# Fitting a nanobody to a mixed polar and nonpolar surface

A protein surface that mixes charged side chains with nonpolar ones poses a chemical problem. A binder must cover the nonpolar groups while replacing the hydrogen bonds that the polar groups made with water. Here such a surface, formed by helices and a short loop, belonged to 5-carboxymethyl-2-hydroxymuconate delta-isomerase from Psychrobacter sp. JCM 18900, and the binder was a nanobody.

Target sequence: MPHLTIQVTPNVSIAHEESLLKSLNKALWDSGQFKLPTDIKARIVPIKSFLVGVEDDEQANGFIYAHLKLMSGRDMATRDQLAELLVATIEEKKAQSSQGVRHCRYV

Starting nanobody: EVQLVESGGGLVQPGGSLRLSCVGSGRFGVTSTRGWYRQAPGQEPEFLARITPIRITDYADSVKGRFTISRDLAKSTVYLQMDYLKPEDTAVYYCNAYVRSSREEAWGQGTQVTVSS

The two are predicted to dock like this:
Amino acid sequence: MPHLTIQVTPNVSIAHEESLLKSLNKALWDSGQFKLPTDIKARIVPIKSFLVGVEDDEQANGFIYAHLKLMSGRDMATRDQLAELLVATIEEKKAQSSQGVRHCRYV
Amino acid sequence: EVQLVESGGGLVQPGGSLRLSCVGSGRFGVTSTRGWYRQAPGQEPEFLARITPIRITDYADSVKGRFTISRDLAKSTVYLQMDYLKPEDTAVYYCNAYVRSSREEAWGQGTQVTVSS
């Protein structure tokens, strides 16, 4: 079963967390890779402690990390494409931010 | 309303190449399956190529090996690279988008491609 975990640093604001999760689950469903929409499970997990880069005073930098856990049996190319799709969906959604300030780094 | 915008059509000599672009917006941006169709005067529309959000492609036999579909998710843009163009490729080319979750479909307004000496 696909499990999506979104880890968010405290300095990154997500205006509508439920809307983001809905958009990501729809993106996965729209990929055509899953049999049932209810198999796709997503959650947001706040990060307590984080560091971006090597400079101690880069407080404006934060990140969103999307981890998609899949059952075995998909090739690496499909996994890479699903990861790119999730990143593109997050970026599209971040462009609609209500707060006017956002920092997003994807790994 | 206009949610898909084609560009890149024009006049080209036989054996030449063109690259069509289709920019999508809103719900037809990142997560849609995109396709290209063409219609010549007096003929039925013809499917050419399709690409999923994860870049799985499908081609009509008539263009396989000459046409290549690709996409840039960040730009919400799908491309059709057309090589070795022939006079019989002359048509209006339409992009299409389909969203599985909503079962919505959209069409662009079309772009003219003319292959002539």

Every structure and every gain or loss described here was a computational estimate, with none measured. Residues are numbered sequentially along each chain, without an antibody numbering scheme. Each candidate carried mutations in the nanobody's binding loops (CDR1, CDR2 and CDR3) and was compared with the working design, the best found up to that point.

## CDR1 and CDR2 against the helices

The first candidate combined P53H and R55S in CDR2. P53 had rested on target L85, while R55 had hydrogen-bonded to target Q81 and formed a salt bridge with E84. Its predicted association was strongly disfavored relative to the starting design. No reliable pose emerged, though a bulkier ring and the loss of a charge pair were both plausible causes.

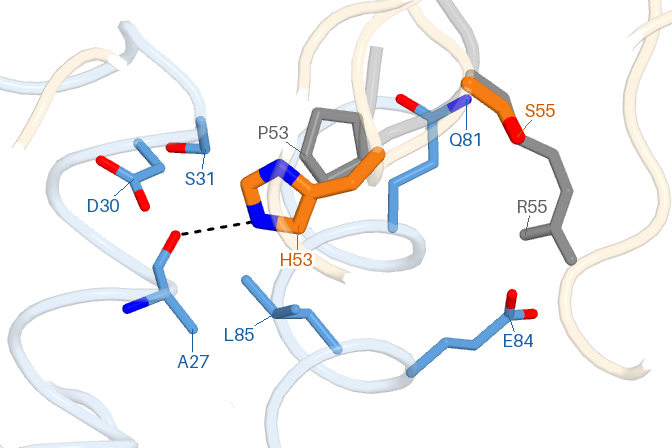
P53H and R55S near target Q81, E84 and L85, with old side chains gray, new ones orange and target residues blue. Only one of the repeated predictions is pictured each time, with dashes for its possible hydrogen bonds; the description keeps to bonds found in a majority of the models.

In CDR1, G29A and V30H replaced a glycine that grazed target E92 and a valine that lay against A88 and E92. The predicted outcome was an improvement, and this became the working design. A29 made no lasting contact, but H30 hydrogen-bonded to target T89 and E92, suggesting that a polar ring suited this spot. Binder F28 also settled against target K26, and binder R100 reached the backbone of target F34.

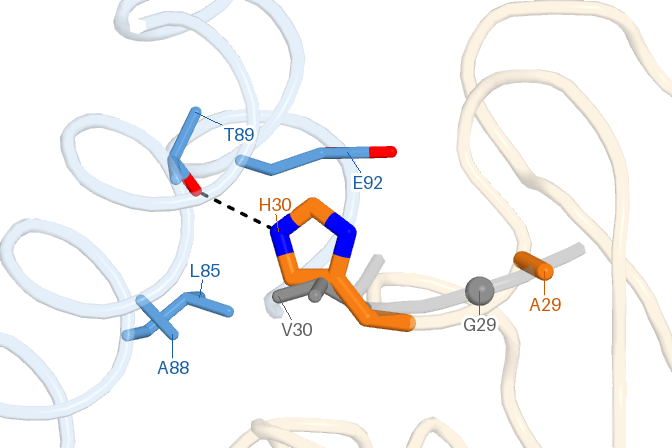
V30H and G29A near target A88, T89 and E92.

Consider F28S with T31M. F28 had touched target S23 and K26, while T31 had packed on target A27 and D30 and hydrogen-bonded to the latter. Predicted affinity was lowered. S28 only brushed target E92, and M31 packed on target K26, A27 and D30 without the hydrogen bond. Added nonpolar contact apparently could not make up for these losses.

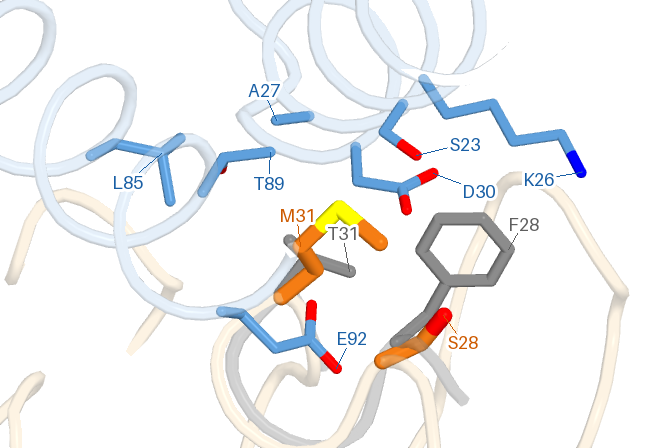
T31M and F28S near target S23, K26, A27 and D30.

T31P and I54L altered the same threonine and a CDR2 isoleucine that nestled against target Q33, Q81 and L82. The complex was predicted to bind far less tightly, and no convincing pose was found. Proline lacks a hydroxyl and constrains the backbone, while leucine branches differently from isoleucine, so either could have spoiled the fit.

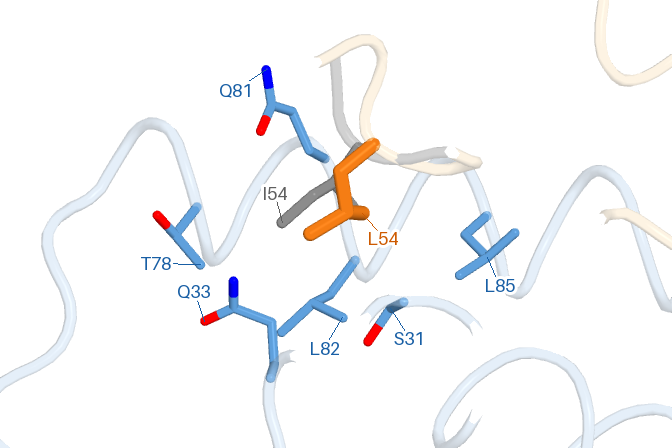
I54L near target Q33, Q81 and L82.

The next candidate paired T31D, at the hydroxyl bonded to target D30, with P53L, at the proline now touching target S31 and L85. The expected effect on affinity was severely detrimental. The binder could not be placed with confidence. A carboxylate facing target D30 would probably be repelled, and removing the proline may have loosened CDR2.

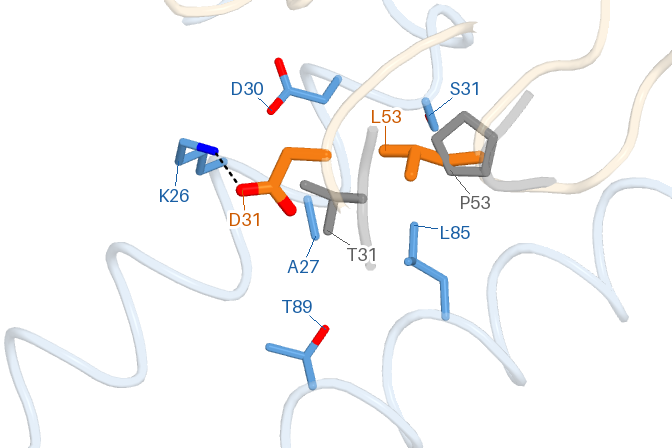
P53L and T31D near target D30, S31 and L85.

H30I and R55G removed the histidine bonded to target T89 and E92 and the arginine bonded to target Q81 and E84. Predicted affinity stood far below that of the working design. I30 touched only target A88, and G55 scarcely reached Q81. Binder R71 picked up a hydrogen bond to target Q81, but that seemed a poor exchange for the lost polar contacts.

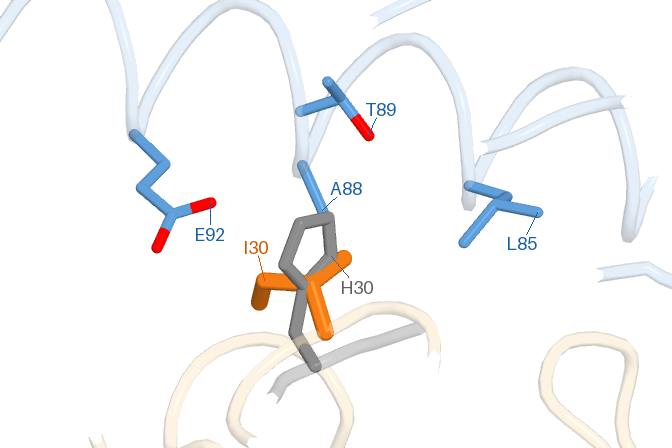
H30I near target A88, T89 and E92.

## The loops around target D30 and Q33

G26A changed a CDR1 glycine that barely met target E92. Its companion, S101A, changed a CDR3 serine that lay on target K26 and bonded to D30 through both side chain and backbone. The predicted association was heavily disfavored, with no dependable pose. Losing the hydroxyl was a likely cost, although alanine could also have strained the turn at binder position 26.

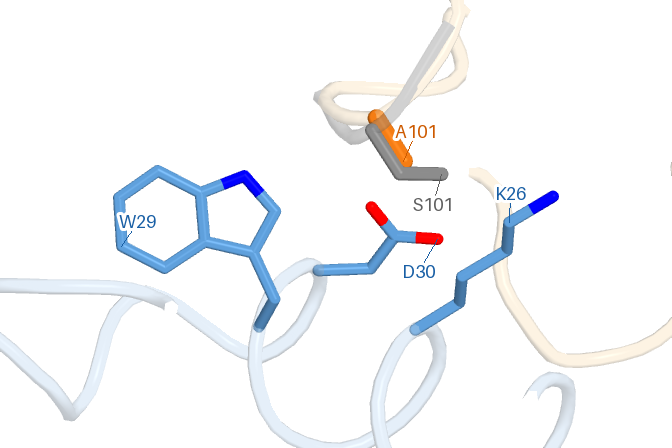
S101A near target K26, W29 and D30.

H30V restored valine in place of the histidine bonded to target T89 and E92, while T31N replaced the threonine on target A27 and D30. The computed outcome was a loss. N31 kept the threonine's contacts, whereas V30 returned to target A88 and E92 without hydrogen bonds. This pointed toward the histidine as the more useful part of the earlier gain, though T31N clouded the comparison.

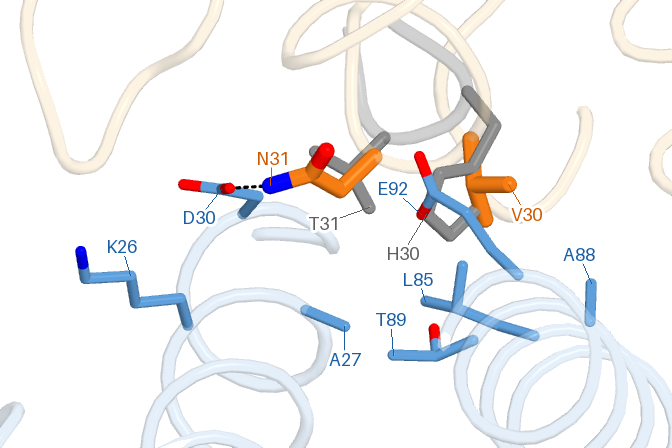
H30V and T31N near target A27, D30, T89 and E92.

Consider next R55Y with R100W. R55 had engaged target Q81 and E84, while R100 had lain along target W29 and D30 and bonded to the backbone of W29 and F34. Predicted affinity was sharply lowered, and no pose was trustworthy. Rigid, neutral rings probably could not reproduce arginine's reach and charge.

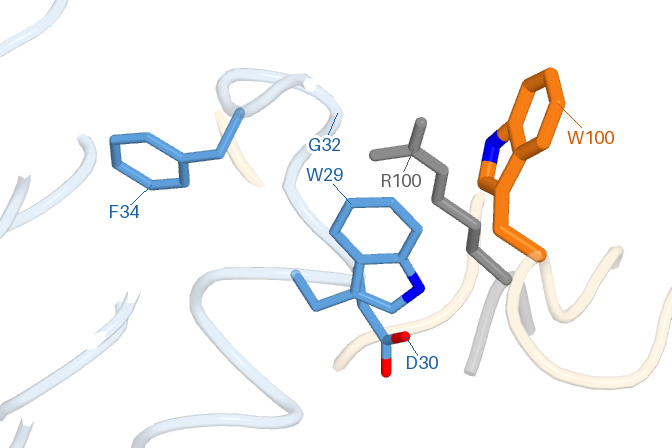
R100W, laid onto the earlier design's pose, near target W29, D30 and F34.

G26K and I54S replaced the glycine near target E92 and the isoleucine on target Q33, Q81 and L82. This complex was predicted to bind less tightly. Binder K26 found no stable partner. S54 hydrogen-bonded to target Q33 and the backbone of S31, and its neighbors gained contacts nearby, but it left target Q81 and L82. Binder T31 also lost its bond to target D30, so the new polar contacts appeared to come at the cost of the original fit.

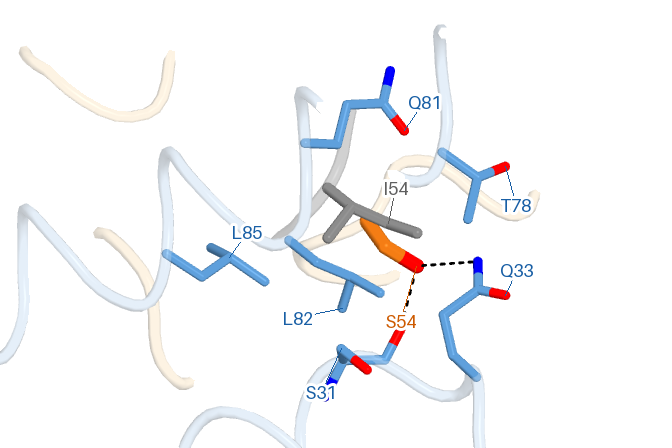
I54S near target S31, Q33, Q81 and L82.

R55H shortened the residue paired with target Q81 and E84, and V99A trimmed a CDR3 valine at the fringe of target D30. The expected effect was strongly detrimental. A99 remained marginal, while H55 touched target Q81 with neither hydrogen bond nor salt bridge, probably being too short and largely uncharged. Binder T31 also came away from target D30.

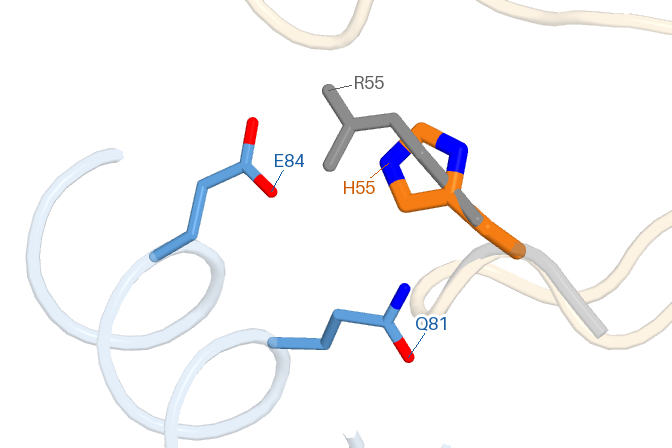
R55H near target Q81 and E84.

F28L and I54N changed the ring on target S23 and K26 and the isoleucine on target Q33, Q81 and L82. Modelled affinity fell far below that of the working design. With no credible pose the cause remained open, although a polar amide seemed an unlikely match for target L82.

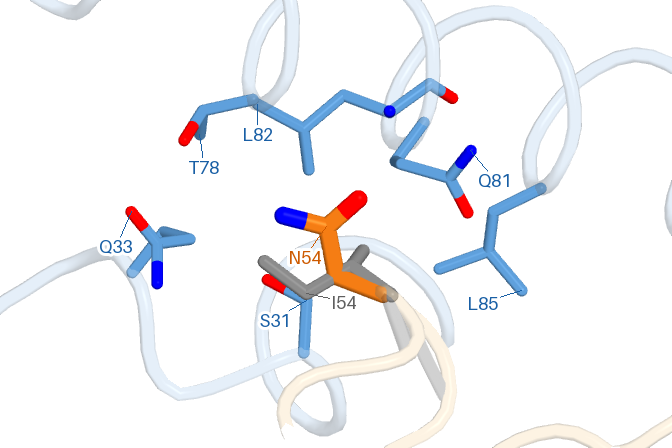
I54N, laid onto the earlier design's pose, near target Q33, Q81 and L82.

R100A and S101T together altered the CDR3 residues bonded to the target's W29 and F34 backbone and to D30. The predicted association was greatly disfavored, and no clear pose was obtained. Threonine kept a hydroxyl, but alanine could presumably replace none of the arginine's side-chain bonds.

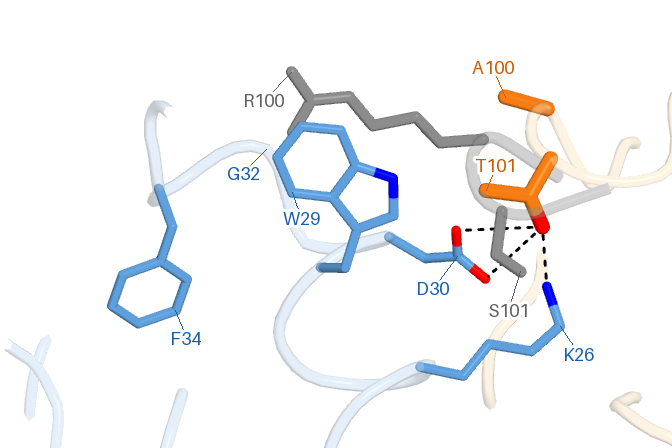
S101T and R100A near target W29, D30 and F34.

I54V and R100K made conservative changes to the isoleucine on target Q33, Q81 and L82 and the arginine bonded to the target backbone. The predicted outcome was a loss. V54 kept the same partners, while K100 still lay on target W29 and D30 but made no backbone bonds. Positive charge alone therefore seemed insufficient, though hydrogen bonds from binder H30 and T31 were also lost.

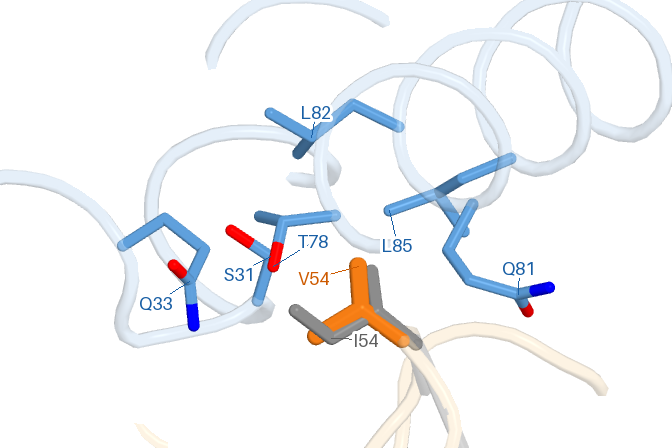
I54V near target Q33, Q81 and L82.

## Around target E92 and Q81

Consider A29N with V99T. A29 had no persistent contact, and V99 only skimmed target D30. Predicted affinity was raised, and this candidate became the working design. T99 stayed peripheral, but N29 hydrogen-bonded to target E92. Binder H30 gave up its own bond to E92 and gained one to the backbone of target T89. This division of polar partners may explain the gain, although the mutations were not tested separately. Binder F28 left target K26, suggesting that this contact was dispensable.

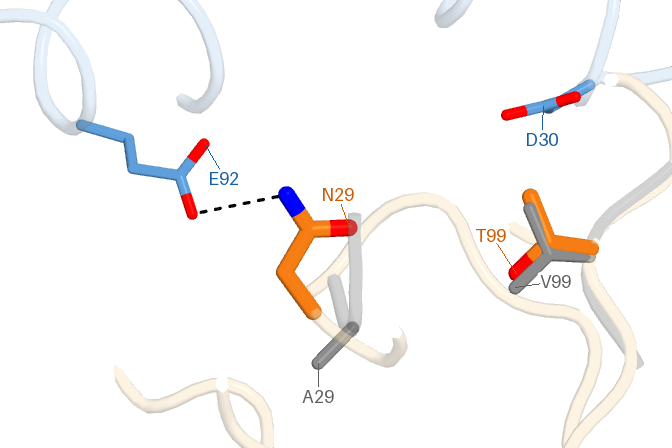
A29N and V99T near target D30 and E92.

N29S and R55S shortened the side chains bonded to target E92 and to Q81 and E84. The complex was expected to bind less tightly. S29 lost contact, and S55 still bonded to target Q81 but formed no salt bridge. Serine was probably too short to reach either glutamate.

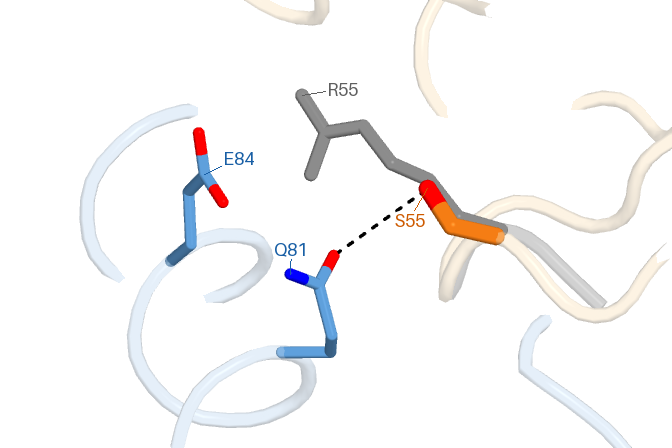
R55S near target Q81 and E84.

P53R and I54L changed the CDR2 pair covering target S31, L85, Q33, Q81 and L82. The predicted effect was highly detrimental, leaving no reliable pose. As with histidine and leucine, a larger residue at binder position 53 may have crowded the site, but its effect could not be separated from that of I54L.

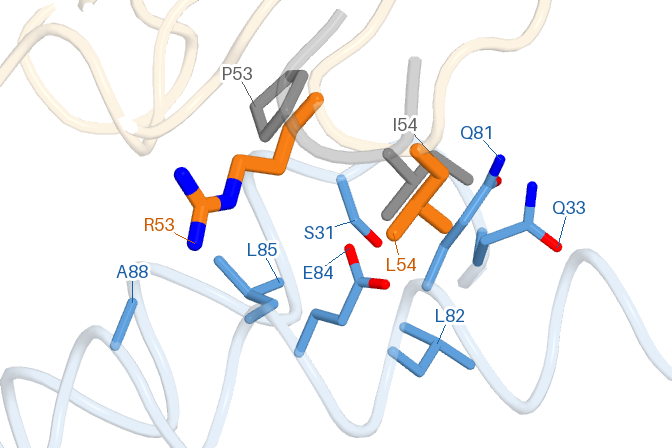
I54L and P53R near target S31, Q33, L82 and L85.

N29Y and S101Y placed aromatic rings where small polar residues had bonded to target E92 and D30. Predicted affinity stood below that of the working design. Y29 hardly touched target E92, and Y101 packed on target K26 and W29 but held D30 only through its backbone. The new packing apparently did not repay the lost hydrogen bonds, and binder R27 also approached the like charge of target K93.

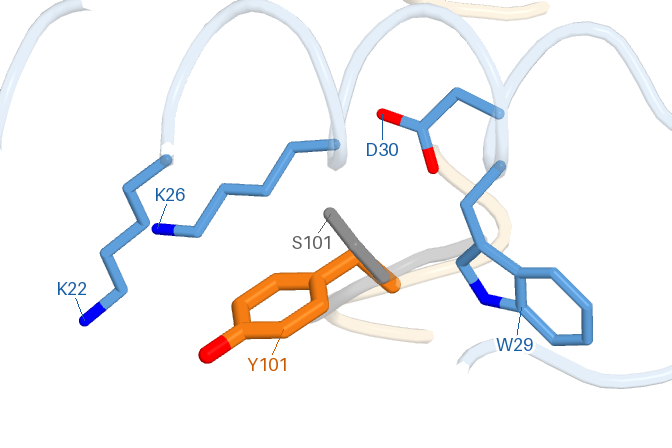
S101Y near target K26, W29 and D30.

I54V and R55Q altered the isoleucine on target Q33, Q81 and L82 and the arginine bonded to Q81 and E84. The predicted association was disfavored. V54 again retained its partners, whereas Q55 merely rested on target Q81, making the lost hydrogen bond and salt bridge the likelier cause.

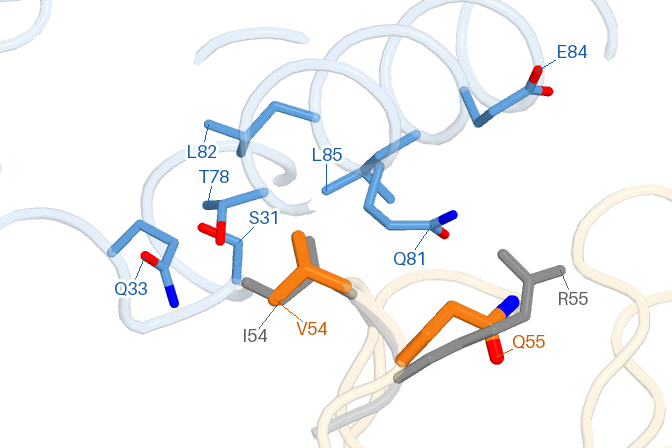
I54V and R55Q near target Q33, Q81, L82 and E84.

## The whole interface

The best design overall differed from the start by G29N, V30H and V99T. It was predicted to bind far better than the starting nanobody, with moderate confidence in the modelled interface.

Final nanobody: EVQLVESGGGLVQPGGSLRLSCVGSGRFNHTSTRGWYRQAPGQEPEFLARITPIRITDYADSVKGRFTISRDLAKSTVYLQMDYLKPEDTAVYYCNAYTRSSREEAWGQGTQVTVSS

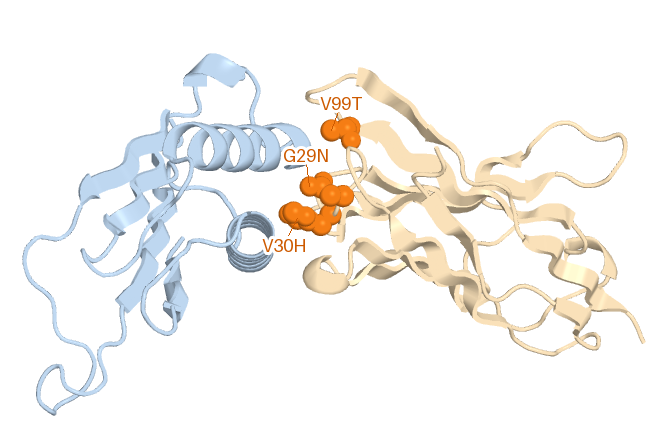
The final complex, with the target pale blue, the binder pale orange and side chains that differ from the start as orange spheres.

Because mutations came in pairs, the preferences at single positions remain inferences. In CDR1, the predictions favored polar side chains able to reach their partners: binder N29 for target E92, H30 for target T89, and T31 for target D30. In CDR2, they favored compact nonpolar packing, with binder P53 on target L85 and I54 on target L82, beside the long, positive R55 for target Q81 and E84. In CDR3, they favored binder R100 for the target backbone at W29 and F34, and the small hydroxyl of S101 for target D30. Binder L73, never mutated, added framework packing on target E84 and A88.

The predictions argued against enlarging the proline, replacing either interface arginine, placing an acid opposite target D30, or trading well-placed hydrogen bonds for nonpolar bulk.